The target was a bacterial mRNA interferase.

Target sequence: MSTLKWAIMEANLDPVVGAEQKGSRPVLVVSNEEFNQIMPNVTIIPLTSTKRRLYPSEVLLSRGIAGQPLDSIAMIHQVRTISKMRLGNRLGYLTDLQIRVAVNEAIKEHFDLA

Starting antibody Fv: VH: QVQLQESGPGLVKPSETLSLTCTVSGFSVSNAYLHWVRQAPGKGLEWLGVISGSGYSQYNTPFTSRLTISVDTSKNQFSLKLSSVTAADTAVYYCARGRSGALGHWGQGTLVTVSS VL: EIVLTQSPDFQSVTPKEKVTITCRASQSVYDSLHWYQQKPDQSPKLLIKHTSQLVSGIPSRFSGSGSGTDFTLTINSLEAEDAATYYCQQTSDLPYTFGQGTKLEIK

The two are predicted to dock like this:
Amino acid sequence: MSTLKWAIMEANLDPVVGAEQKGSRPVLVVSNEEFNQIMPNVTIIPLTSTKRRLYPSEVLLSRGIAGQPLDSIAMIHQVRTISKMRLGNRLGYLTDLQIRVAVNEAIKEHFDLA
Amino acid sequence: QVQLQESGPGLVKPSETLSLTCTVSGFSVSNAYLHWVRQAPGKGLEWLGVISGSGYSQYNTPFTSRLTISVDTSKNQFSLKLSSVTAADTAVYYCARGRSGALGHWGQGTLVTVSS
Amino acid sequence: EIVLTQSPDFQSVTPKEKVTITCRASQSVYDSLHWYQQKPDQSPKLLIKHTSQLVSGIPSRFSGSGSGTDFTLTINSLEAEDAATYYCQQTSDLPYTFGQGTKLEIK
Repeated sequence: MSTLKWAIMEANLDPVVGAEQKGSRPVLVVSNEEFNQIMPNVTIIPLTSTKRRLYPSEVLLSRGIAGQPLDSIAMIHQVRTISKMRLGNRLGYLTDLQIRVAVNEAIKEHFDLA
Repeated sequence: QVQLQESGPGLVKPSETLSLTCTVSGFSVSNAYLHWVRQAPGKGLEWLGVISGSGYSQYNTPFTSRLTISVDTSKNQFSLKLSSVTAADTAVYYCARGRSGALGHWGQGTLVTVSS
Repeated sequence: EIVLTQSPDFQSVTPKEKVTITCRASQSVYDSLHWYQQKPDQSPKLLIKHTSQLVSGIPSRFSGSGSGTDFTLTINSLEAEDAATYYCQQTSDLPYTFGQGTKLEIK
């Protein structure tokens, strides 16, 4: 399986409970690549194209970033470890270094990491 | 500071099992990915496999029937066993720590010669 | 499996010159391409990770670039201590593979 870290993949997130992000949707893979290649799971951040104000622990991916056709919000607060069996097609790959930094900083902030 | 050191017999007879241990300090193997890489004399680098501290492993395809990598978290060690060796298995064997796929820390290597 | 082909196999170089080494992958490895230096009788040493990220402690004269299938290691103003064999490695797909190596010697 090709490099998954920073890939945008289609994923089926159902079933879910409560306010958990549901449905088949784009997800950003953020787990380290050795984990991704060895383990049956990956850790992902769901994306939404809903137009709205950003919540805490969110990062905007402007239209065209990583091949996405619409502005997307990376919802770091919805970070989830899922089975690779939930993954569908590769939709894009995040190469923008400033956005990678923003995602990493949002992860650190969300988890109180230095 | 991170250190890895390979140990084991330098000479192994054909058809026998090559057995090496990598002793690790400066980090816990339980939170790491450890790789084995070898280099035949005068040749390039060949990746053999990887193991996590929880015991999940992946081997290079030609070695899946002969290679076992294991971890002993209580001793902070990883090990390699390669069965049914031939002269083609003569090489310097390295253990290395991976992080996001890159091998940032290497042992100094140990030469294993397969000879009668 | 992904084959990495380095060019050149060997290069004799003069100190203070700029040196480039290329690595071409048989399929996209995205940015999962790393560069190592190996001196005789020593372990490989990681120089550049993920295409262009200089490893802490490595001199700034080393740099990496590229994407997808075509990658370059550059040494700006070569020093005598840079005489070594250089390997690229991909970690996009298992099994991990290395290029065949590029040996640099000082004229």

Every structure and outcome below reflects how a prediction model saw the interface, and none was measured in a lab.

The first design carried H:G101N (H: and L: mark the antibody's heavy and light chains, each numbered sequentially, and unprefixed residues are the target's). H:Gly101, in CDR-H3, hydrogen bonded through its backbone to Glu34. Compared with the parent, meaning the best design so far, the mutant showed a loss of predicted affinity. It had no reliable pose, so I can only guess that a polar side chain was unwelcome there.

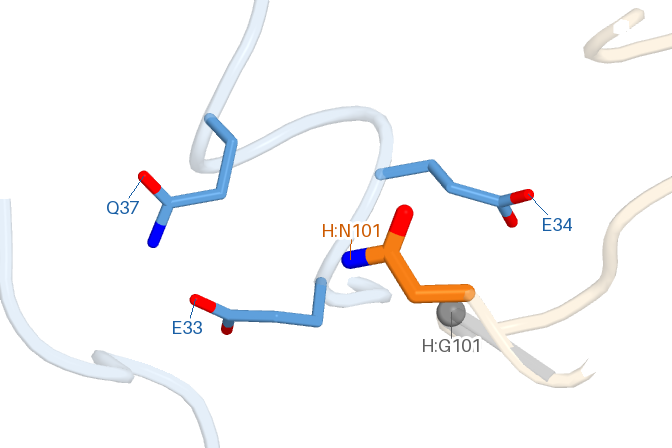
H:G101N near Glu33, Glu34 and Gln37, with the old side chain in gray, the new one in orange and target residues in blue. Here and below, any dashes link polar atoms that lie close in one sampled model; a bond that most other predictions lack is treated as absent in the text.

L:V29Y replaced a CDR-L1 valine that only grazed Thr3. With it introduced, the predicted verdict was severe impairment. The complex could not be modelled with confidence. This position usually points inward and supports the loop, so tyrosine may have displaced the neighbors that did contact the target.

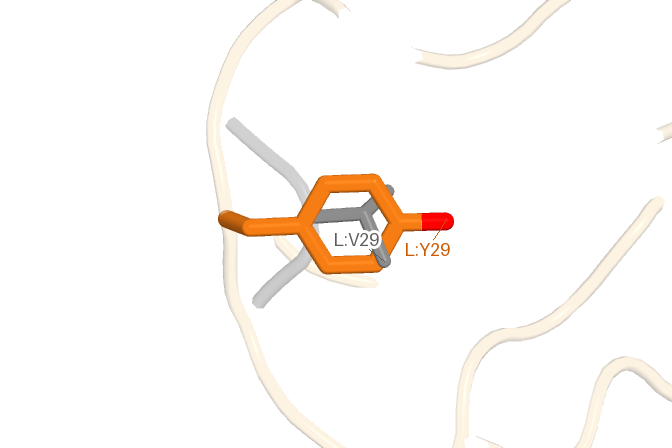
L:V29Y laid onto the parent's pose, with no target residue close enough to draw.

Next came H:G98K, at a CDR-H3 glycine in marginal contact with Glu34. The outcome for computed binding was a steep decline. No trustworthy pose emerged. Lysine beside a glutamate looks attractive on paper, but the loop probably could not take a long side chain and still hold Glu34 with its backbone.

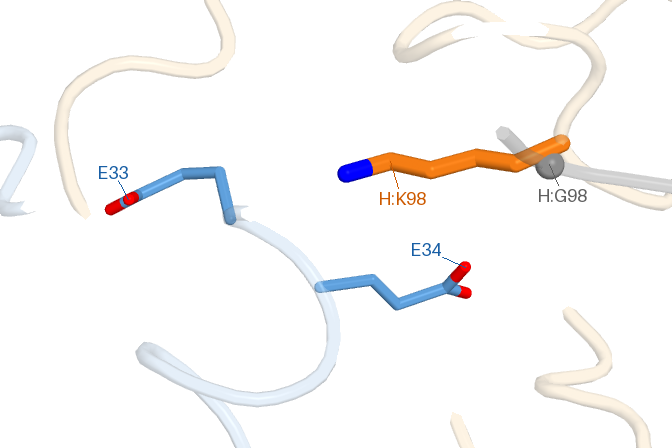
H:G98K beside target Glu33 and Glu34.

H:Y56V shortened a CDR-H2 residue that rested against Met39. What it did, basically, was boost predicted binding, and this design became the parent. Valine kept the Met39 contact, while L:Asp93 lost a hydrogen bond to the Ser2 backbone. An aliphatic side chain may have fitted against the methionine more comfortably than a broad phenol ring.

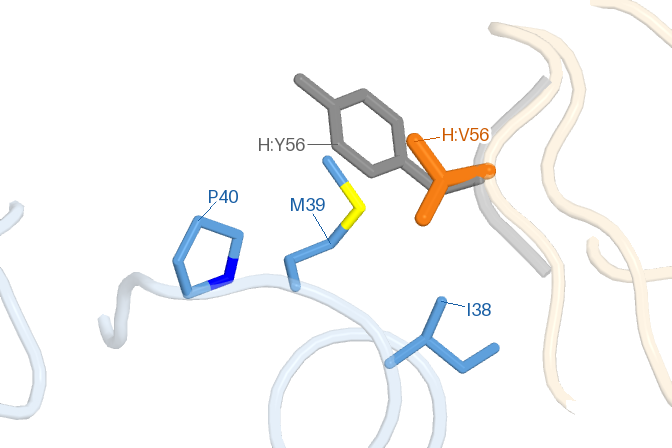
H:Y56V with target Ile38, Met39 and Pro40.

L:D93H changed a CDR-L3 aspartate that hydrogen bonded to Ser2. The way I read the prediction, it was a heavy loss for binding. There was no dependable pose to inspect. Histidine is bulkier and lacks the negative charge, and either difference could have unsettled the fit against the target's N-terminal segment.

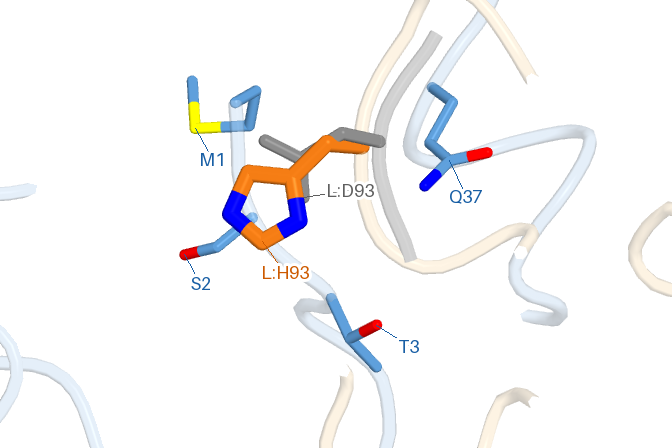
L:D93H among target Met1, Ser2, Thr3 and Gln37.

H:V56G removed the side chain that now lay against Met39. Its status was a predicted affinity greatly diminished versus the parent. The binder's placement became uncertain. Glycine offers methionine almost no nonpolar surface and also loosens a loop, so the benefit of valine was probably more than a matter of being smaller than tyrosine.

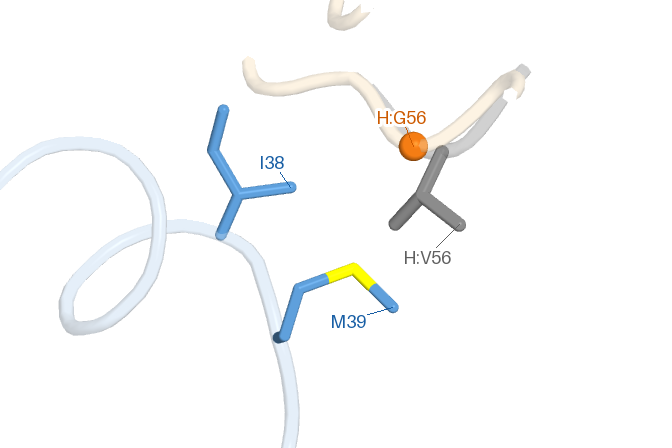
H:V56G next to target Ile38 and Met39.

L:Y30T altered a CDR-L1 tyrosine that lay across Ser2, Thr3, Arg90 and Tyr93 and hydrogen bonded to Arg90. Relative to the parent, this binder showed a large loss of computed affinity. No convincing pose was found. Threonine keeps a hydroxyl, but it was presumably too short to span those separate stretches of the target.

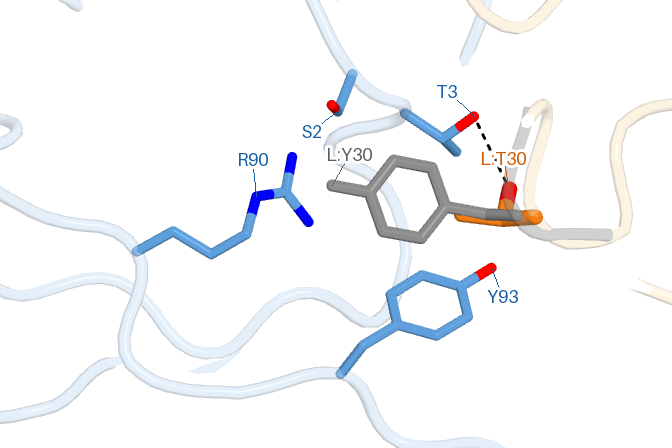
L:Y30T with target Ser2, Thr3, Arg90 and Tyr93.

H:Y33R swapped out the CDR-H1 tyrosine seated against Glu34, Phe35 and Ile38. Once it was in, the modelled verdict was badly impaired binding. The new contacts could not be assigned reliably. Arginine might have paired with Glu34, but it was likely a poor substitute for an aromatic ring against the hydrophobic face of this helix.

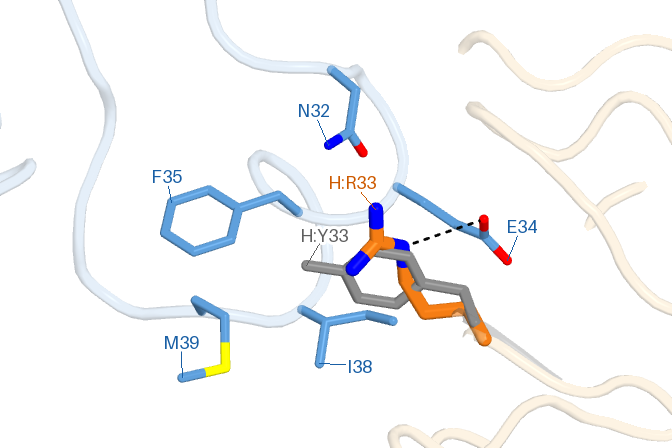
H:Y33R among target Asn32, Glu34, Phe35, Ile38 and Met39.

Another change was H:Q58K, in CDR-H2, where glutamine leaned on Ile38. The outcome for predicted binding was an improvement, and the mutation joined H:Y56V in the parent. Lysine also lay against Ile38, and L:Asp31 picked up packing with Tyr93. The lysine's methylene chain may have suited the isoleucine, but no salt bridge appeared, and the contacts did not clearly explain the gain.

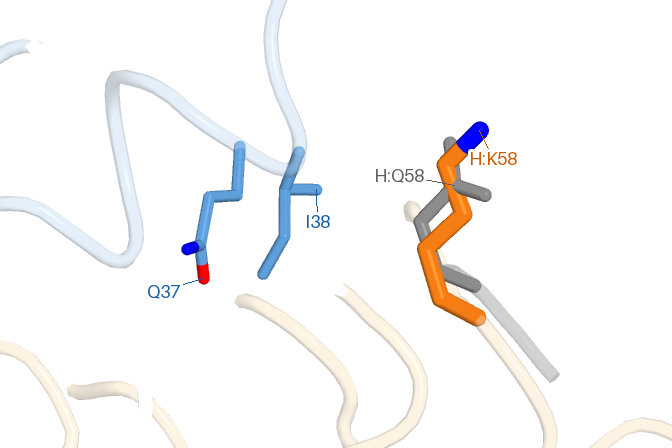
H:Q58K beside target Gln37 and Ile38.

H:G98R put arginine at the CDR-H3 glycine that just brushed Glu34. Its effect, basically, was to reduce modelled binding. The arginine pressed against Glu34 and formed a salt bridge with it, but the backbones of H:Arg99, H:Ser100 and H:Gly101 all lost their hydrogen bonds to that glutamate. The charge pair apparently could not repay the loss of this cradle, which would fit the lysine result too.

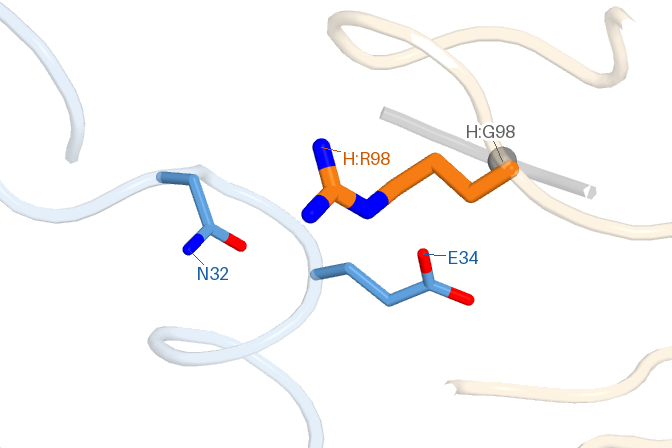
H:G98R near target Asn32 and Glu34.

L:Y30E placed an acid where tyrosine covered Ser2, Thr3, Arg90 and Tyr93. As I saw it, this was a loss for predicted binding. Glutamate formed a salt bridge with Arg90, hydrogen bonded to the side chain and backbone of Thr3, and still touched Tyr93. However, the bond from H:Gly101 to Glu34, the backbone pairing of L:Ser92 with Thr3 and the packing of L:Asp31 against Tyr93 disappeared. The new polar contacts seemed to compensate only partly for the ring.

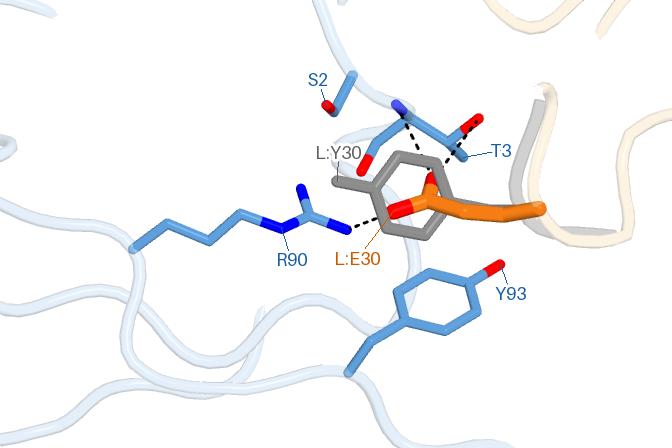
L:Y30E amid target Ser2, Thr3, Arg90 and Tyr93.

L:Y30H exchanged the same tyrosine, with the same contacts, for another aromatic residue. Its status was a computed affinity far below the parent's. Histidine retained only the Tyr93 contact, and H:Gly101 again lost its bond to Glu34. Aromatic character alone was evidently not enough, and the site probably needed tyrosine's reach and surface area.

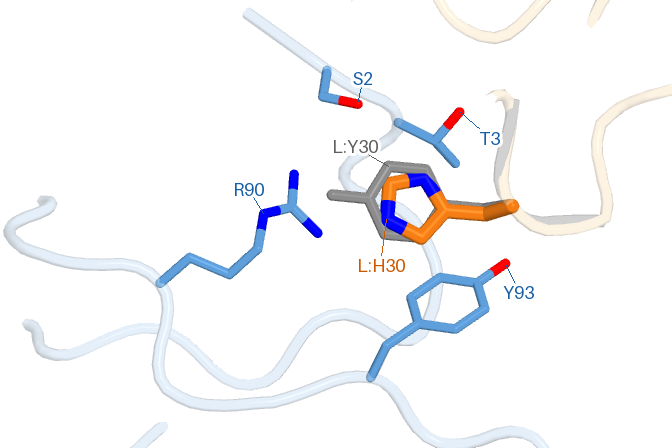
L:Y30H facing target Ser2, Thr3, Arg90 and Tyr93.

L:S32A removed a CDR-L1 hydroxyl that hydrogen bonded to Thr3. Against the parent, the alanine design showed lower predicted affinity. Alanine hardly reached Thr3, and packing was lost between L:Tyr30 and Thr3 and between L:Asp31 and Tyr93. New hydrogen bonds from L:Ser92 to Thr3 and from L:Asp93 to Ser2 did not make up the difference, suggesting that the serine helped seat CDR-L1.

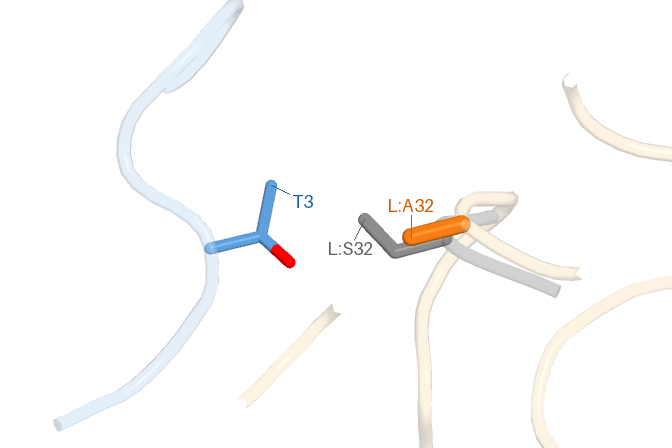
L:S32A beside target Thr3.

H:V56L lengthened the CDR-H2 valine, which in this parent touched both Ile38 and Met39. With leucine introduced, the computed verdict was essentially no change, and valine stayed. Leucine contacted only Met39. Taken with tyrosine and glycine, this pointed to a preference for a medium aliphatic side chain, with some latitude in shape.

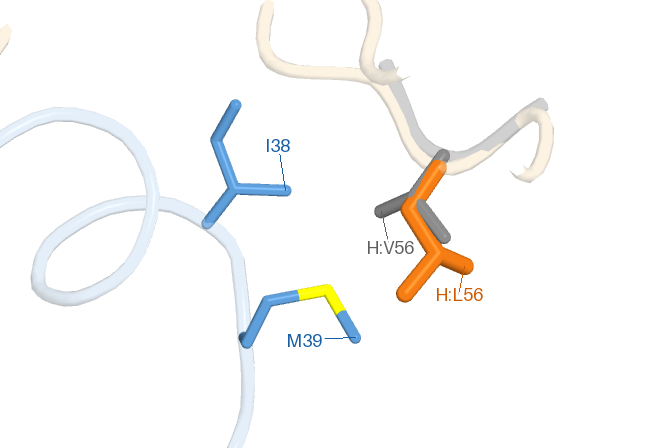
H:V56L with target Ile38 and Met39.

In CDR-H3, H:G101R replaced the glycine whose backbone bonded to Glu34. The result was a sharp decline in predicted binding. No credible pose was obtained, despite the nearby acids Glu33 and Glu34. As with asparagine, the cost may have come from confining a polar group without suitably placed partners.

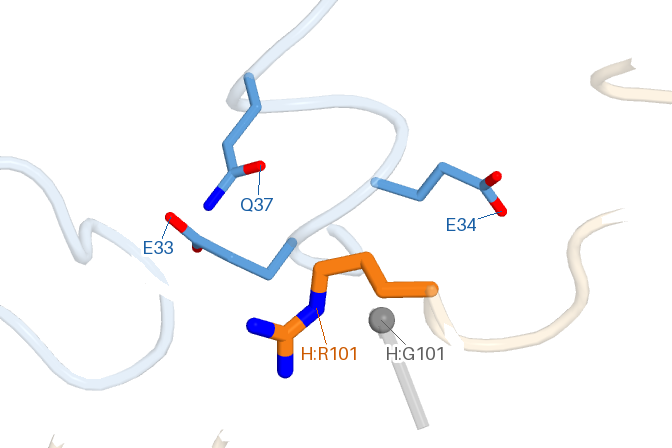
H:G101R near target Glu33, Glu34 and Gln37.

H:G101L gave that same Glu34-bonding position a hydrophobic side chain. Basically, it left predicted binding about where it was, so the parent kept glycine. Leucine preserved the backbone bond and nestled against Glu33, Glu34 and Gln37. Elsewhere, L:Asp93 gained contacts with Ser2 and L:Asp31 traded packing for a backbone bond to Tyr93, while H:Tyr33 lost Phe35 and L:Thr91 lost its bond to Gln37. These shifts seemingly cancelled out, and size alone could not account for the asparagine and arginine results.

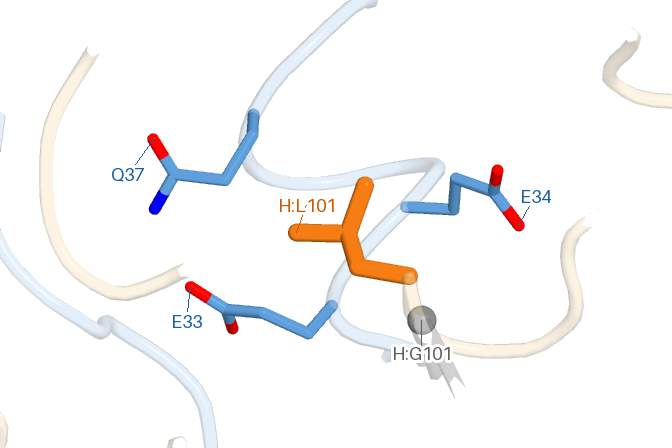
H:G101L alongside target Glu33, Glu34 and Gln37.

H:S100D changed a CDR-H3 serine that hydrogen bonded to the Glu33 backbone and, through its own backbone, to Glu34. The way I saw the prediction, it was a gain for binding, and it was carried forward. Aspartate kept those bonds, settled against Lys5 and Asn32, and formed a salt bridge with Lys5. That apparently outweighed having a like charge near Glu34, as well as losing the H:Val50 contact with Ile38 and the L:Ser92 backbone bond to Gln37.

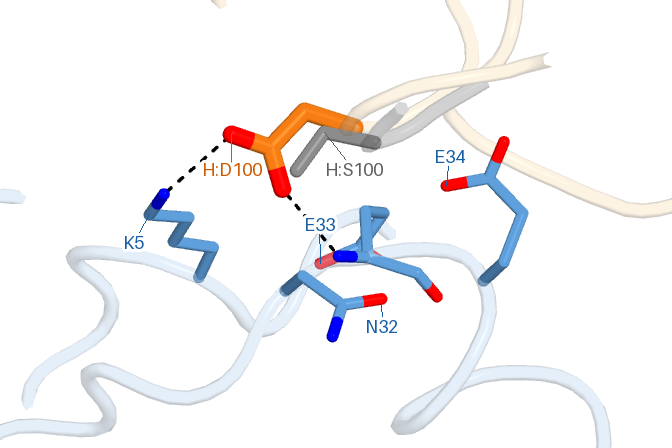
H:S100D with target Lys5, Asn32, Glu33 and Glu34.

H:D100I then substituted isoleucine for the aspartate engaging Lys5, Asn32, Glu33 and Glu34. Its status was diminished predicted affinity versus the parent. Isoleucine only skimmed Glu34. The H:Val50 and L:Ser92 contacts returned, but L:Thr91 and L:Tyr96 lost their hold on Gln37. A branched hydrocarbon probably had little to offer a site where serine and aspartate had both made hydrogen bonds.

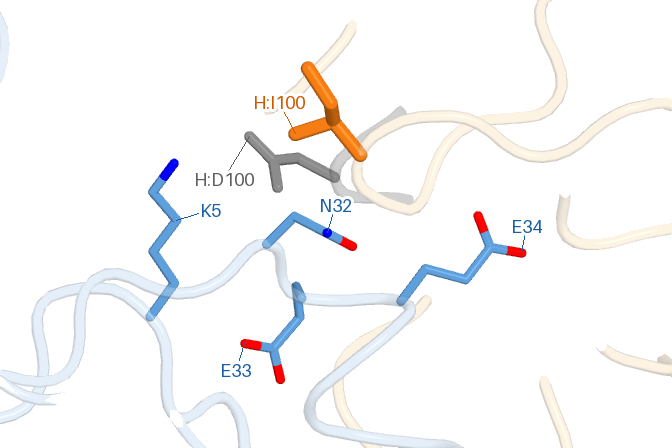
H:D100I among target Lys5, Asn32, Glu33 and Glu34.

The best design overall combined H:Y56V, H:Q58K and H:S100D. It was predicted to bind far better than the start, and its interface was modelled with confidence.

Final antibody Fv: VH: QVQLQESGPGLVKPSETLSLTCTVSGFSVSNAYLHWVRQAPGKGLEWLGVISGSGVSKYNTPFTSRLTISVDTSKNQFSLKLSSVTAADTAVYYCARGRDGALGHWGQGTLVTVSS VL: EIVLTQSPDFQSVTPKEKVTITCRASQSVYDSLHWYQQKPDQSPKLLIKHTSQLVSGIPSRFSGSGSGTDFTLTINSLEAEDAATYYCQQTSDLPYTFGQGTKLEIK

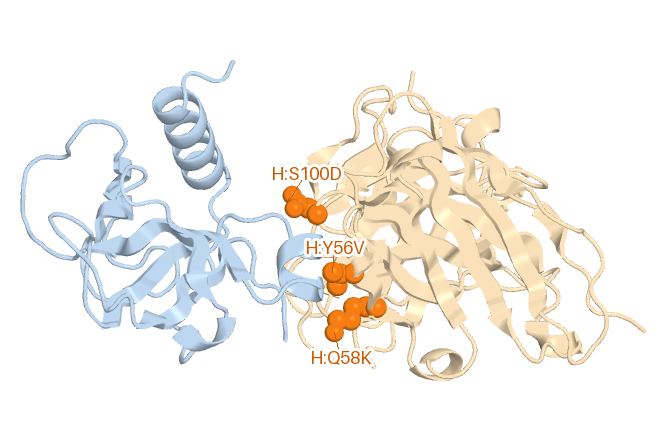
The whole final complex, with the target in pale blue, the binder in pale orange and side chains that differ from the start as orange spheres.

For this target, the predictions favored a CDR-H3 that held Glu34 through the backbone of H:Arg99, H:Asp100 and H:Gly101, supported by H:His35 from CDR-H1. That meant glycine at H:98, a short acid at H:100 to reach Lys5, and glycine or leucine at H:101. The hydrophobic patch of Phe35, Ile38 and Met39 was best served by tyrosine at H:33, valine or leucine at H:56, and lysine at H:58.

On the light chain, they favored the full tyrosine ring at L:30, a serine hydroxyl at L:32 for Thr3, and aspartate over histidine at L:93. L:Asp31 also engaged Tyr93 and Arg100, L:Ser92 paired with Thr3, and L:Thr91, L:Leu94 and L:Tyr96 surrounded Gln37, although none of these was varied.

The changes to avoid, going by the predictions, were long basic residues at H:33, H:98 or H:101, asparagine at H:101, isoleucine at H:100, glycine at H:56, a bulky ring at L:29 and smaller residues at L:30. A new salt bridge appeared to pay off only when the backbone hydrogen bonds to Glu34 survived.